# Editing a minibinder against Csx28

Our target is the CRISPR-associated protein Csx28, from Bacteroidales.

Target sequence: MTICWTPICVQLIKLSGIFIAAYLAYRYAVRKLSKESIENIERCKYQAVLEAHRSFYKLLRFTTDTENADSILVWQKAKGGGAKTYYFRPACIRGFLSELTDEFYKNGNGIFLSKEIISRIFEYRSIVYGLLLSERQNSDERVVMNKPETAERMISIHQELTQTVREAIALKKRTLNF

Starting minibinder: DVRRFAREVLLASSLSEGKAAARRYLRREAGIDDDDVDDDDAMTVAMAADAHLNRLVASGVSPREILSAN

Modelled complex:
């Protein structure tokens, strides 16, 4: 067997059928549901929405600028007149991507998240892919960020996600009060 | 042709770019016109592709390896 570099191609080929099938099944199911009344599941929806947001909020431990075991960003202040020096941790990026994927597929929670949350998390994901592409070595250690504006955008996205999730939980609790 | 779709999603800088890639993929592979793919459908396909890319990267495959797999 001589194909260790071909497994990536095989995985991509397998995914093509999955993408088309998932799209067609989803579109057909949505059309069918729009024709049929779903009368008695509104209260069950509240619990699912709440759980999706609680589970998604755990993901934000990766995106915070407060250092923890899982945070992607870490920083140090230079002495005196220095600005912060930002670093990213590739191993934490891989952990983030793994749990992000689980939220959308394993738990199905992505369907209960707003388009705003999805757009912000996709932007964050695009930034971390850019960080991984800029690294020449697959290091699990801290990697210096040469462009602090990238780290500032990541922090801004984290703040936006945190606020949006908190508002969604508070709104759903108030709306479904009972 | 799935390789092109995967590369476009990997390199997308915004969800809008990812959705555009999904529309092109559905047109090429399934013959579905852009007019027949609403925004939610394009988002669903783009996010499905992104999720699979994320799993590959999380397993230890670098994005650079994915881009050069052709």
């Amino acid at each position: 067997m001589t194909i260790c570099w071909t497994p990536i191609c095989v995985q991509l080929i397998k995914l093509s059928g999955i993408f088309i099938a998932a799209y067609l099944a989803y579109r057909y199911a949505v059309r069918k549901l729009s024709k049929e009344s779903i009368e008695n599941i509104e209260r069950c929806k509240y619990q699912a929405v709440l759980e999706a947001h609680r589970s998604f909020y755990k993901l934000l431990r990766f995106t915070t600028d407060t250092e923890n075991a899982d945070s992607i960003l870490v920083w140090q202040k230079a002495k005196g007149g220095g600005a912060k020096t930002y670093y990213f941790r590739p191993a934490c990026i891989r952990g983030f991507l793994s749990e992000l994927t689980d939220e959308f597929y394993k738990n199905g929670n992505g369907i209960f998240l707003s388009k705003e949350i999805i757009s912000r998390i996709f932007e964050y994901r695009s930034i971390v892919y850019g960080l991984l592409l800029s690294e020449r070595q697959n290091s699990d250690e801290r990697v210096v960020m040469n462009k602090p504006e990238t780290a500032e955008r990541m922090i801004s996205i984290h703040q936006e996600l945190t606020q949006t999730v908190r508002e969604a939980i508070a709104l759903k609790k108030r709306t479904l009060n009972f | 042709d799935v390789r092109r779709f995967a590369r476009e999603v990997l390199l997308a800088s915004s969800l809008s770019e990812g959705k555009a890639a999904a529309r092109r993929y559905l047109r090429r592979e399934a013959g579905i016109d852009d007019d027949d793919v609403d925004d939610d459908d394009a988002m669903t396909v783009a996010m499905a592709a992104d999720a699979h890319l994320n799993r590959l990267v999380a397993s230890g495959v670098s994005p650079r390896e994915i881009l050069s797999a052709n």

Every structure here is a model, and every verdict on binding comes from computation rather than measurement.

## p.Ala49Met

We begin with p.Ala49Met, which comes out ahead of the starting design in the prediction. Neither side chain, in the binder's third helix, holds a steady contact with the target, so the contacts don't explain the gain. This design becomes the parent, the best so far, on which we build.

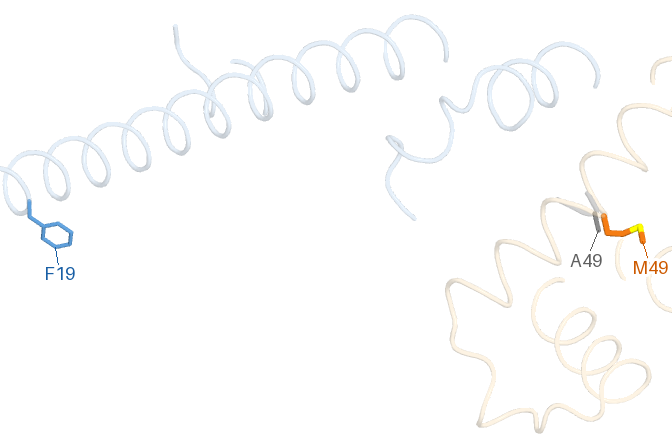
The p.Ala49Met edit near target Phe19, with the old side chain gray, the new one orange and target residues blue. These views use one predicted model apiece and draw its polar contacts as dashes; the text follows the consensus of the predictions, so the two can differ.

## p.Ala48Ile

Next door, p.Ala48Ile is predicted to bind about as well as the parent. Alanine only grazes target Tyr105, while isoleucine packs against target Phe19. That is a reasonable hydrophobic pairing, but it brings no clear benefit, so we keep alanine.

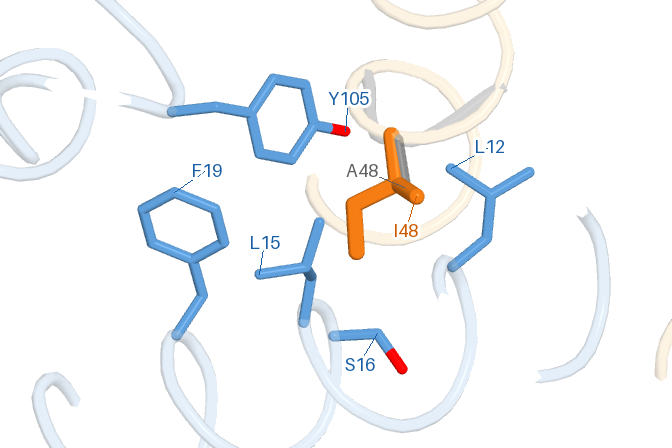
The p.Ala48Ile edit with target Leu12, Leu15, Ser16, Phe19 and Tyr105, the old binder overlaid on the new pose.

## p.Ser14Ala + p.Asn54Ala

Together, p.Ser14Ala + p.Asn54Ala fall far behind in the prediction, with no reliable binding pose. In the parent, loop residue Ser14 merely brushes target Phe122 and Ser126. Asn54, in the third helix, rests on target Leu97 and hydrogen-bonds to target Tyr129. Losing its amide is the likelier problem, but we cannot separate the edits, and both are dropped.

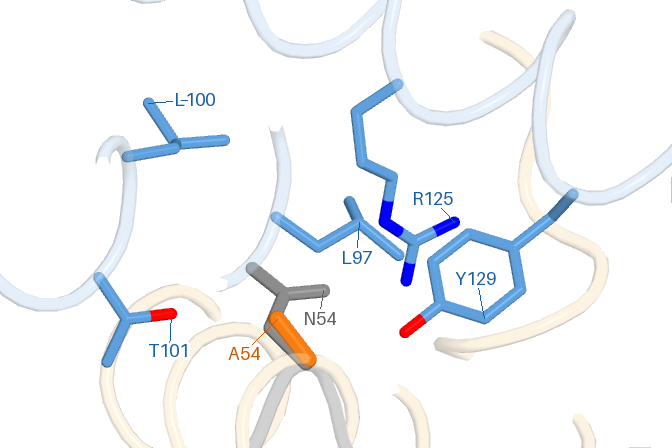
The p.Asn54Ala edit, placed on the parent's pose, with target Leu97, Thr101 and Tyr129.

## p.Leu53Ile

With p.Leu53Ile, predicted binding is worse. The backbone of binder Leu53 hydrogen-bonds to target Tyr129, whereas isoleucine just packs against that tyrosine. Isoleucine branches close to the backbone, which may disturb the geometry this bond needs. Leucine stays.

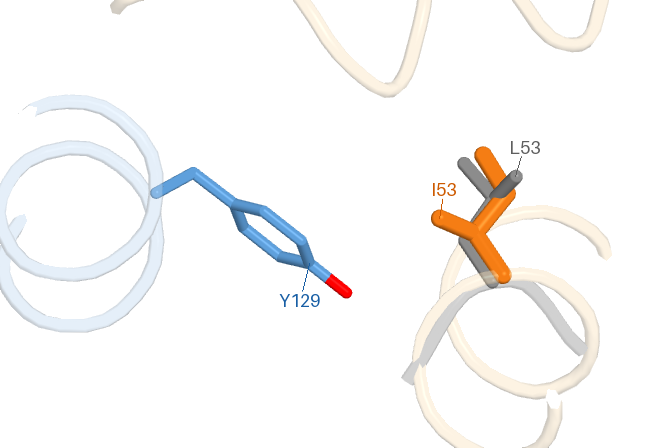
The p.Leu53Ile edit beside target Tyr129, the old binder overlaid on the new pose.

## p.Pro63Ile

In the fourth helix, p.Pro63Ile is predicted to bind far worse. Notice that both side chains touch the same target residues: Tyr129, Leu132 and Leu133. What disappears is, again, the bond from binder Leu53 to target Tyr129. Proline's compact, rigid ring may set the local shape in a way isoleucine cannot, and we retain it.

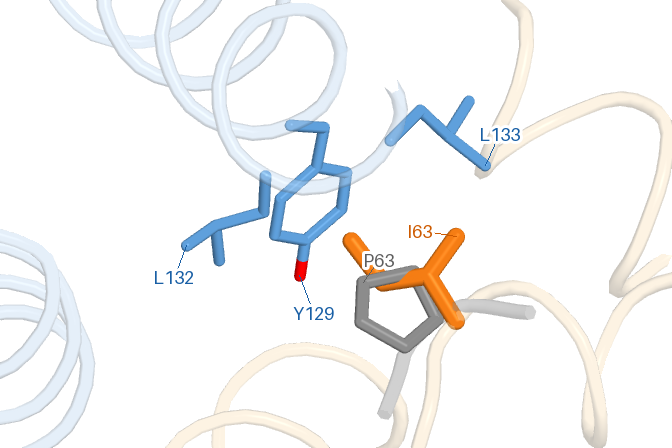
The p.Pro63Ile edit with target Tyr129, Leu132 and Leu133.

## p.Leu10Trp

The p.Leu10Trp design also lands far behind in the prediction. In the parent, the backbone of Leu10, in the first helix, hydrogen-bonds to target Arg125. With tryptophan, the model finds no convincing pose. Perhaps the large indole ring has too little room here. We discard it.

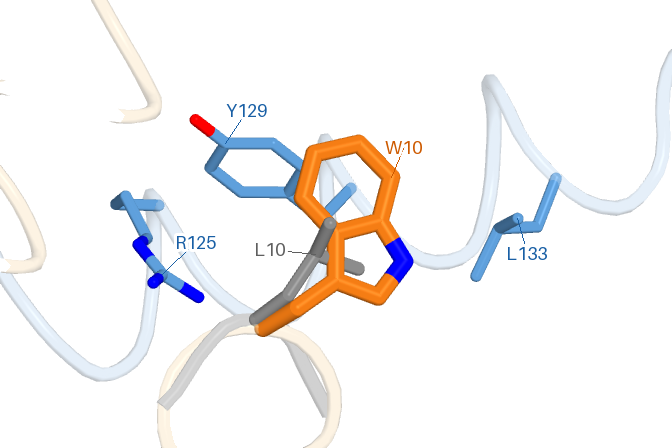
The p.Leu10Trp edit, placed on the parent's pose, with target Arg125, Tyr129 and Leu133.

## p.Leu11His + p.Met47Phe

Now take p.Leu11His + p.Met47Phe, a pair predicted to bind worse. Histidine gives up leucine's faint touch on target Leu133. In the third helix, Phe47 keeps methionine's packing on target Phe104, Ile118 and Phe122, and adds packing and a backbone hydrogen bond to target Tyr105. Meanwhile, binder Leu10 loses its bond to target Arg125. We can't assign the setback to either edit, and neither goes forward.

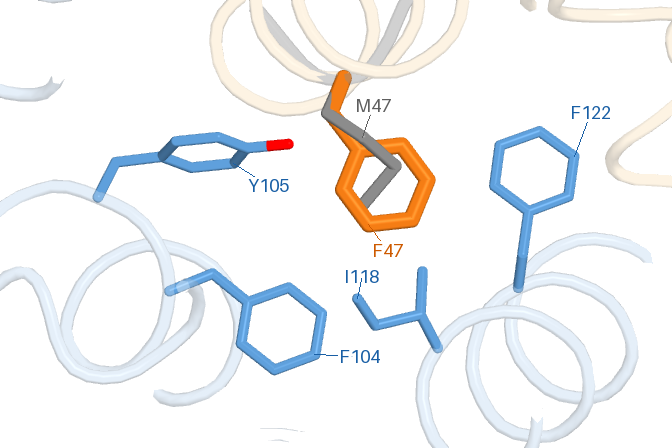
The p.Met47Phe edit with target Phe104, Tyr105, Ile118 and Phe122, the old binder overlaid on the new pose.

## p.Met43Gln + p.Thr44His

The prediction puts p.Met43Gln + p.Thr44His ahead of the parent. In the third helix, Met43 lies against target Lys115, while glutamine only skims target Ile118. Thr44 has no lasting contact, but histidine lays its ring against target Tyr26.

Elsewhere, binder Val2, Asp41 and Ala48 now meet target Ser16, Tyr23 and Phe19, respectively, though binder Arg55 leaves target Thr101. Broader coverage of this aromatic target helix plausibly explains the gain. The edits share the credit, and both enter the new parent.

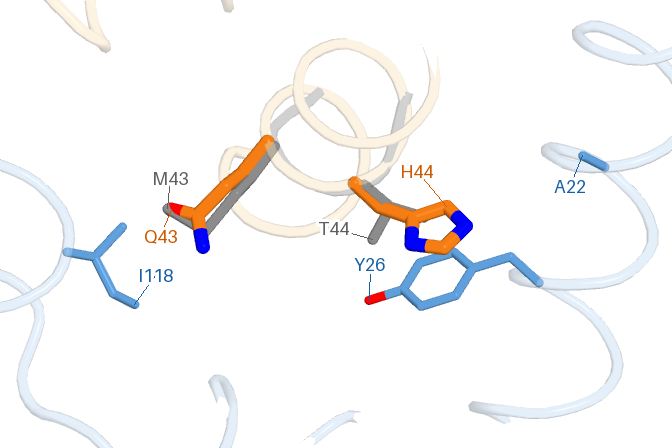
The p.Met43Gln + p.Thr44His edits with target Ala22, Tyr26 and Ile118, the old binder overlaid on the new pose.

## p.Ala12Gln

Predicted binding is far worse for p.Ala12Gln. Ala12, in the loop after the first helix, packs on target Phe122, and its backbone hydrogen-bonds to target Ser126. Glutamine makes only glancing contact there. The pose shifts, breaking the salt bridge from binder Asp39 to target Lys115 and the new contacts of binder Val2 and Asp41. The loop probably needs a small residue to sit this close, so alanine remains.

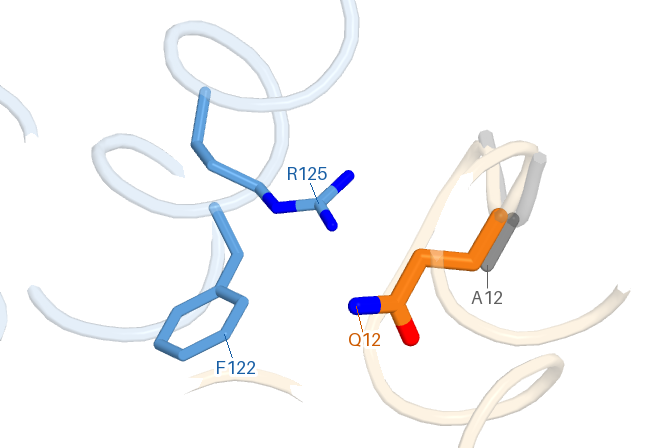
The p.Ala12Gln edit with target Phe122 and Arg125.

## p.Glu65Asn

The p.Glu65Asn design comes out level in the prediction. Glutamate, in the fourth helix, scarcely reaches target Ile8, and the shorter, uncharged asparagine has no steady partner. Little seems to depend on this charge, and the parent stands.

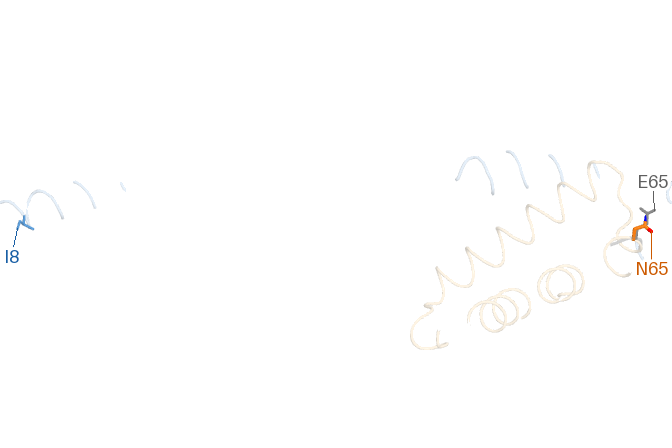
The p.Glu65Asn edit near target Ile8.

## p.Ala46Leu

Back in the third helix, p.Ala46Leu is predicted to bind better. Alanine has no regular contact with the target, but leucine reaches target Phe122. Covering that aromatic ring with a hydrophobic side chain apparently outweighs losing the bond from binder Leu10 to target Arg125. This is our new parent.

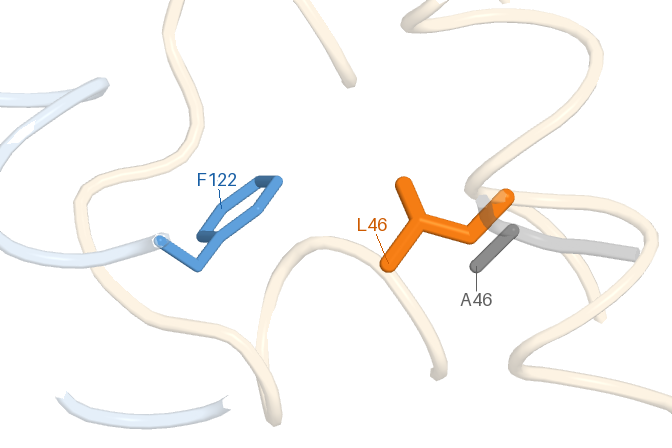
The p.Ala46Leu edit beside target Phe122.

## p.Met47Phe

On its own, p.Met47Phe leaves predicted binding about unchanged. Methionine now packs on target Tyr105, and phenylalanine adds target Ile118. However, binder Asp40 loses its salt bridge to target Lys115, and binder Ala58 leaves target Ser98. This hints that p.Leu11His caused the earlier pair's setback, although the parent has changed since. We keep methionine.

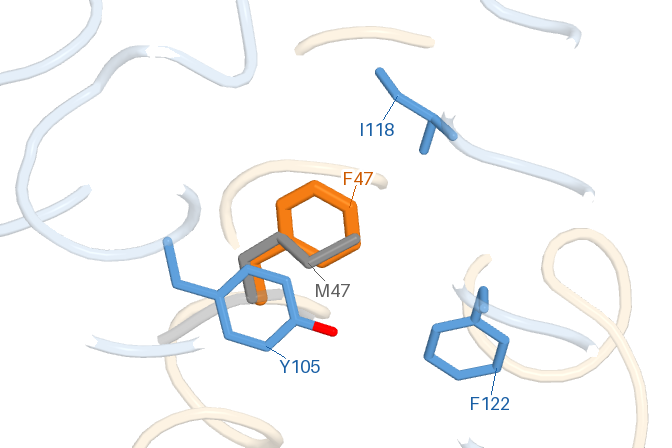
The p.Met47Phe edit with target Tyr105, Ile118 and Phe122.

## p.Ala30Ser

The prediction sees no real difference with p.Ala30Ser. Neither residue, in the second helix, engages the target steadily, so the added hydroxyl has no apparent partner there. Binder Asp41 gains a salt bridge to target Arg27, and binder His44 touches target Tyr23, without a clear payoff. The parent is unchanged.

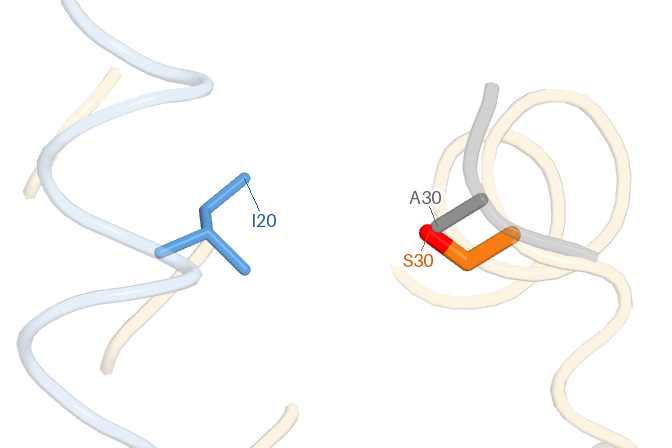
The p.Ala30Ser edit near target Ile20.

## p.Ala58Leu

For p.Ala58Leu, the predicted result is a tie. In the third helix, alanine touches target Ser98, and leucine extends to target Arg94 and Leu97 as well. But among other rearrangements, binder Leu53 and Asn54 lose their backbone bonds to target Tyr129. Gains and losses may cancel, and we leave the edit out.

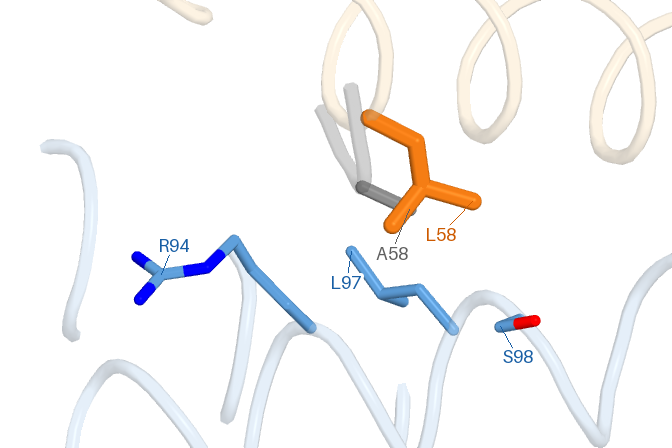
The p.Ala58Leu edit with target Arg94, Leu97 and Ser98.

## p.Tyr25Phe

Removing a hydroxyl with p.Tyr25Phe keeps the design even with the parent in the prediction. Either ring, in the second helix, packs on target Ser16, and phenylalanine also meets target Phe19. The hydroxyl looks dispensable, but with nothing gained, tyrosine stays.

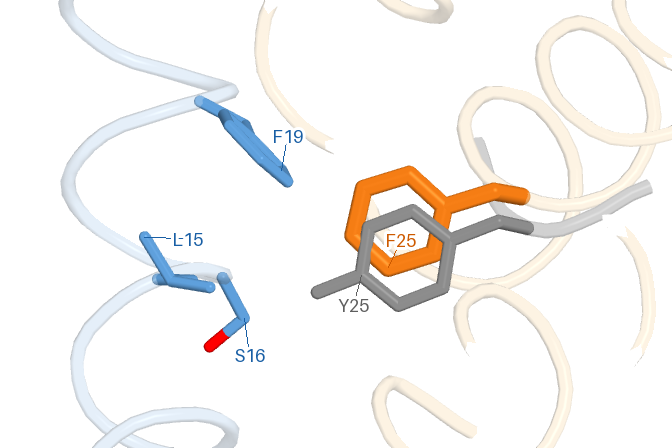
The p.Tyr25Phe edit with target Leu15, Ser16 and Phe19.

## p.Ala58His

The p.Ala58His design is predicted to bind much like the parent. Histidine rests on target Ser98, as alanine does, while binder Val57 trades target Leu97 for Arg94. This position seems to accept larger side chains, polar or hydrophobic, without rewarding them. We stay with alanine.

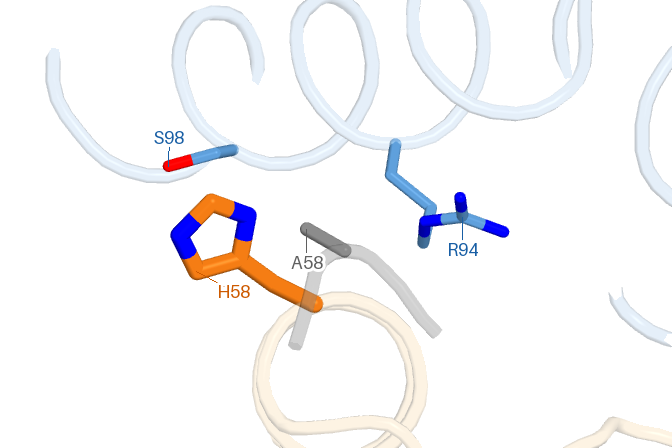
The p.Ala58His edit with target Arg94 and Ser98.

## p.Leu10Tyr + p.Ala69Leu

Combining p.Leu10Tyr + p.Ala69Leu puts the design behind in the prediction. Tyrosine keeps leucine's packing on target Tyr129 and adds target Leu133, while position 69, in the binder's tail, makes no steady contact either way. Binder Leu53 and Pro63 lose their contacts with target Tyr129, and binder Arg64 loses its hydrogen bond to the backbone of target Leu133. Crowding at position 10 would fit the tryptophan result, but these edits aren't separated. Neither is kept.

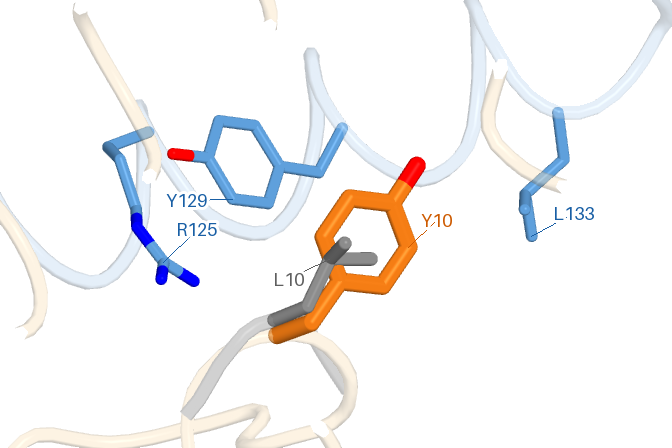
The p.Leu10Tyr edit with target Arg125, Tyr129 and Leu133.

## The resulting design

Our best design carries p.Met43Gln + p.Thr44His + p.Ala46Leu + p.Ala49Met, all in the third helix. It is predicted to bind far better than the start, with a confidently modelled interface. Here Met49 does pack on target Leu12 and Phe19, which may be a clue to its earlier benefit.

Final sequence: DVRRFAREVLLASSLSEGKAAARRYLRREAGIDDDDVDDDDAQHVLMAMDAHLNRLVASGVSPREILSAN

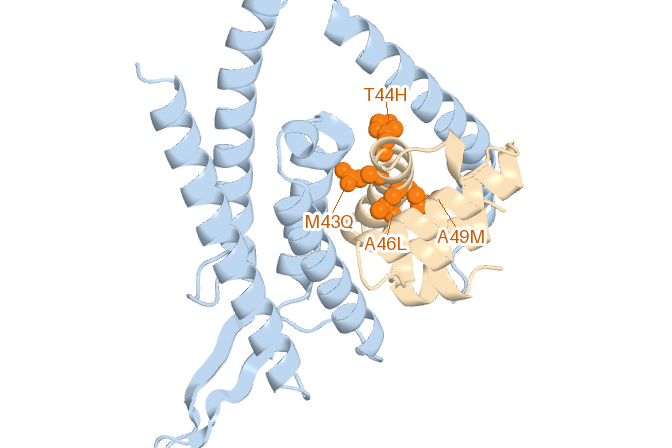
The final complex, with the target pale blue, the binder pale orange and the changed side chains as orange spheres.

## What Csx28 wants from a binder

The predictions favor a close fit around target Tyr129, Leu132 and Leu133, using binder Leu10, Leu53, the amide of Asn54 and the compact Pro63. At target Phe122, they favor a small binder Ala12 and a hydrophobic Leu46. Acidic binder residues complete that face in the model, with Asp39 and Asp40 at target Lys115, and Asp50 at target Arg125.

They also favor coverage of the target helix bearing Phe19, Tyr23 and Tyr26, with methionine at binder position 49 and histidine at 44, the latter tested only alongside Gln43.

On the binder, the predictions argue against large aromatics at position 10, a long side chain at 12, and isoleucine at 53 or 63. Extra packing from positions 25, 47, 48 and 58 brings no clear predicted gain, so added bulk seems worthwhile only in select places, where it preserves the fit around target Tyr129.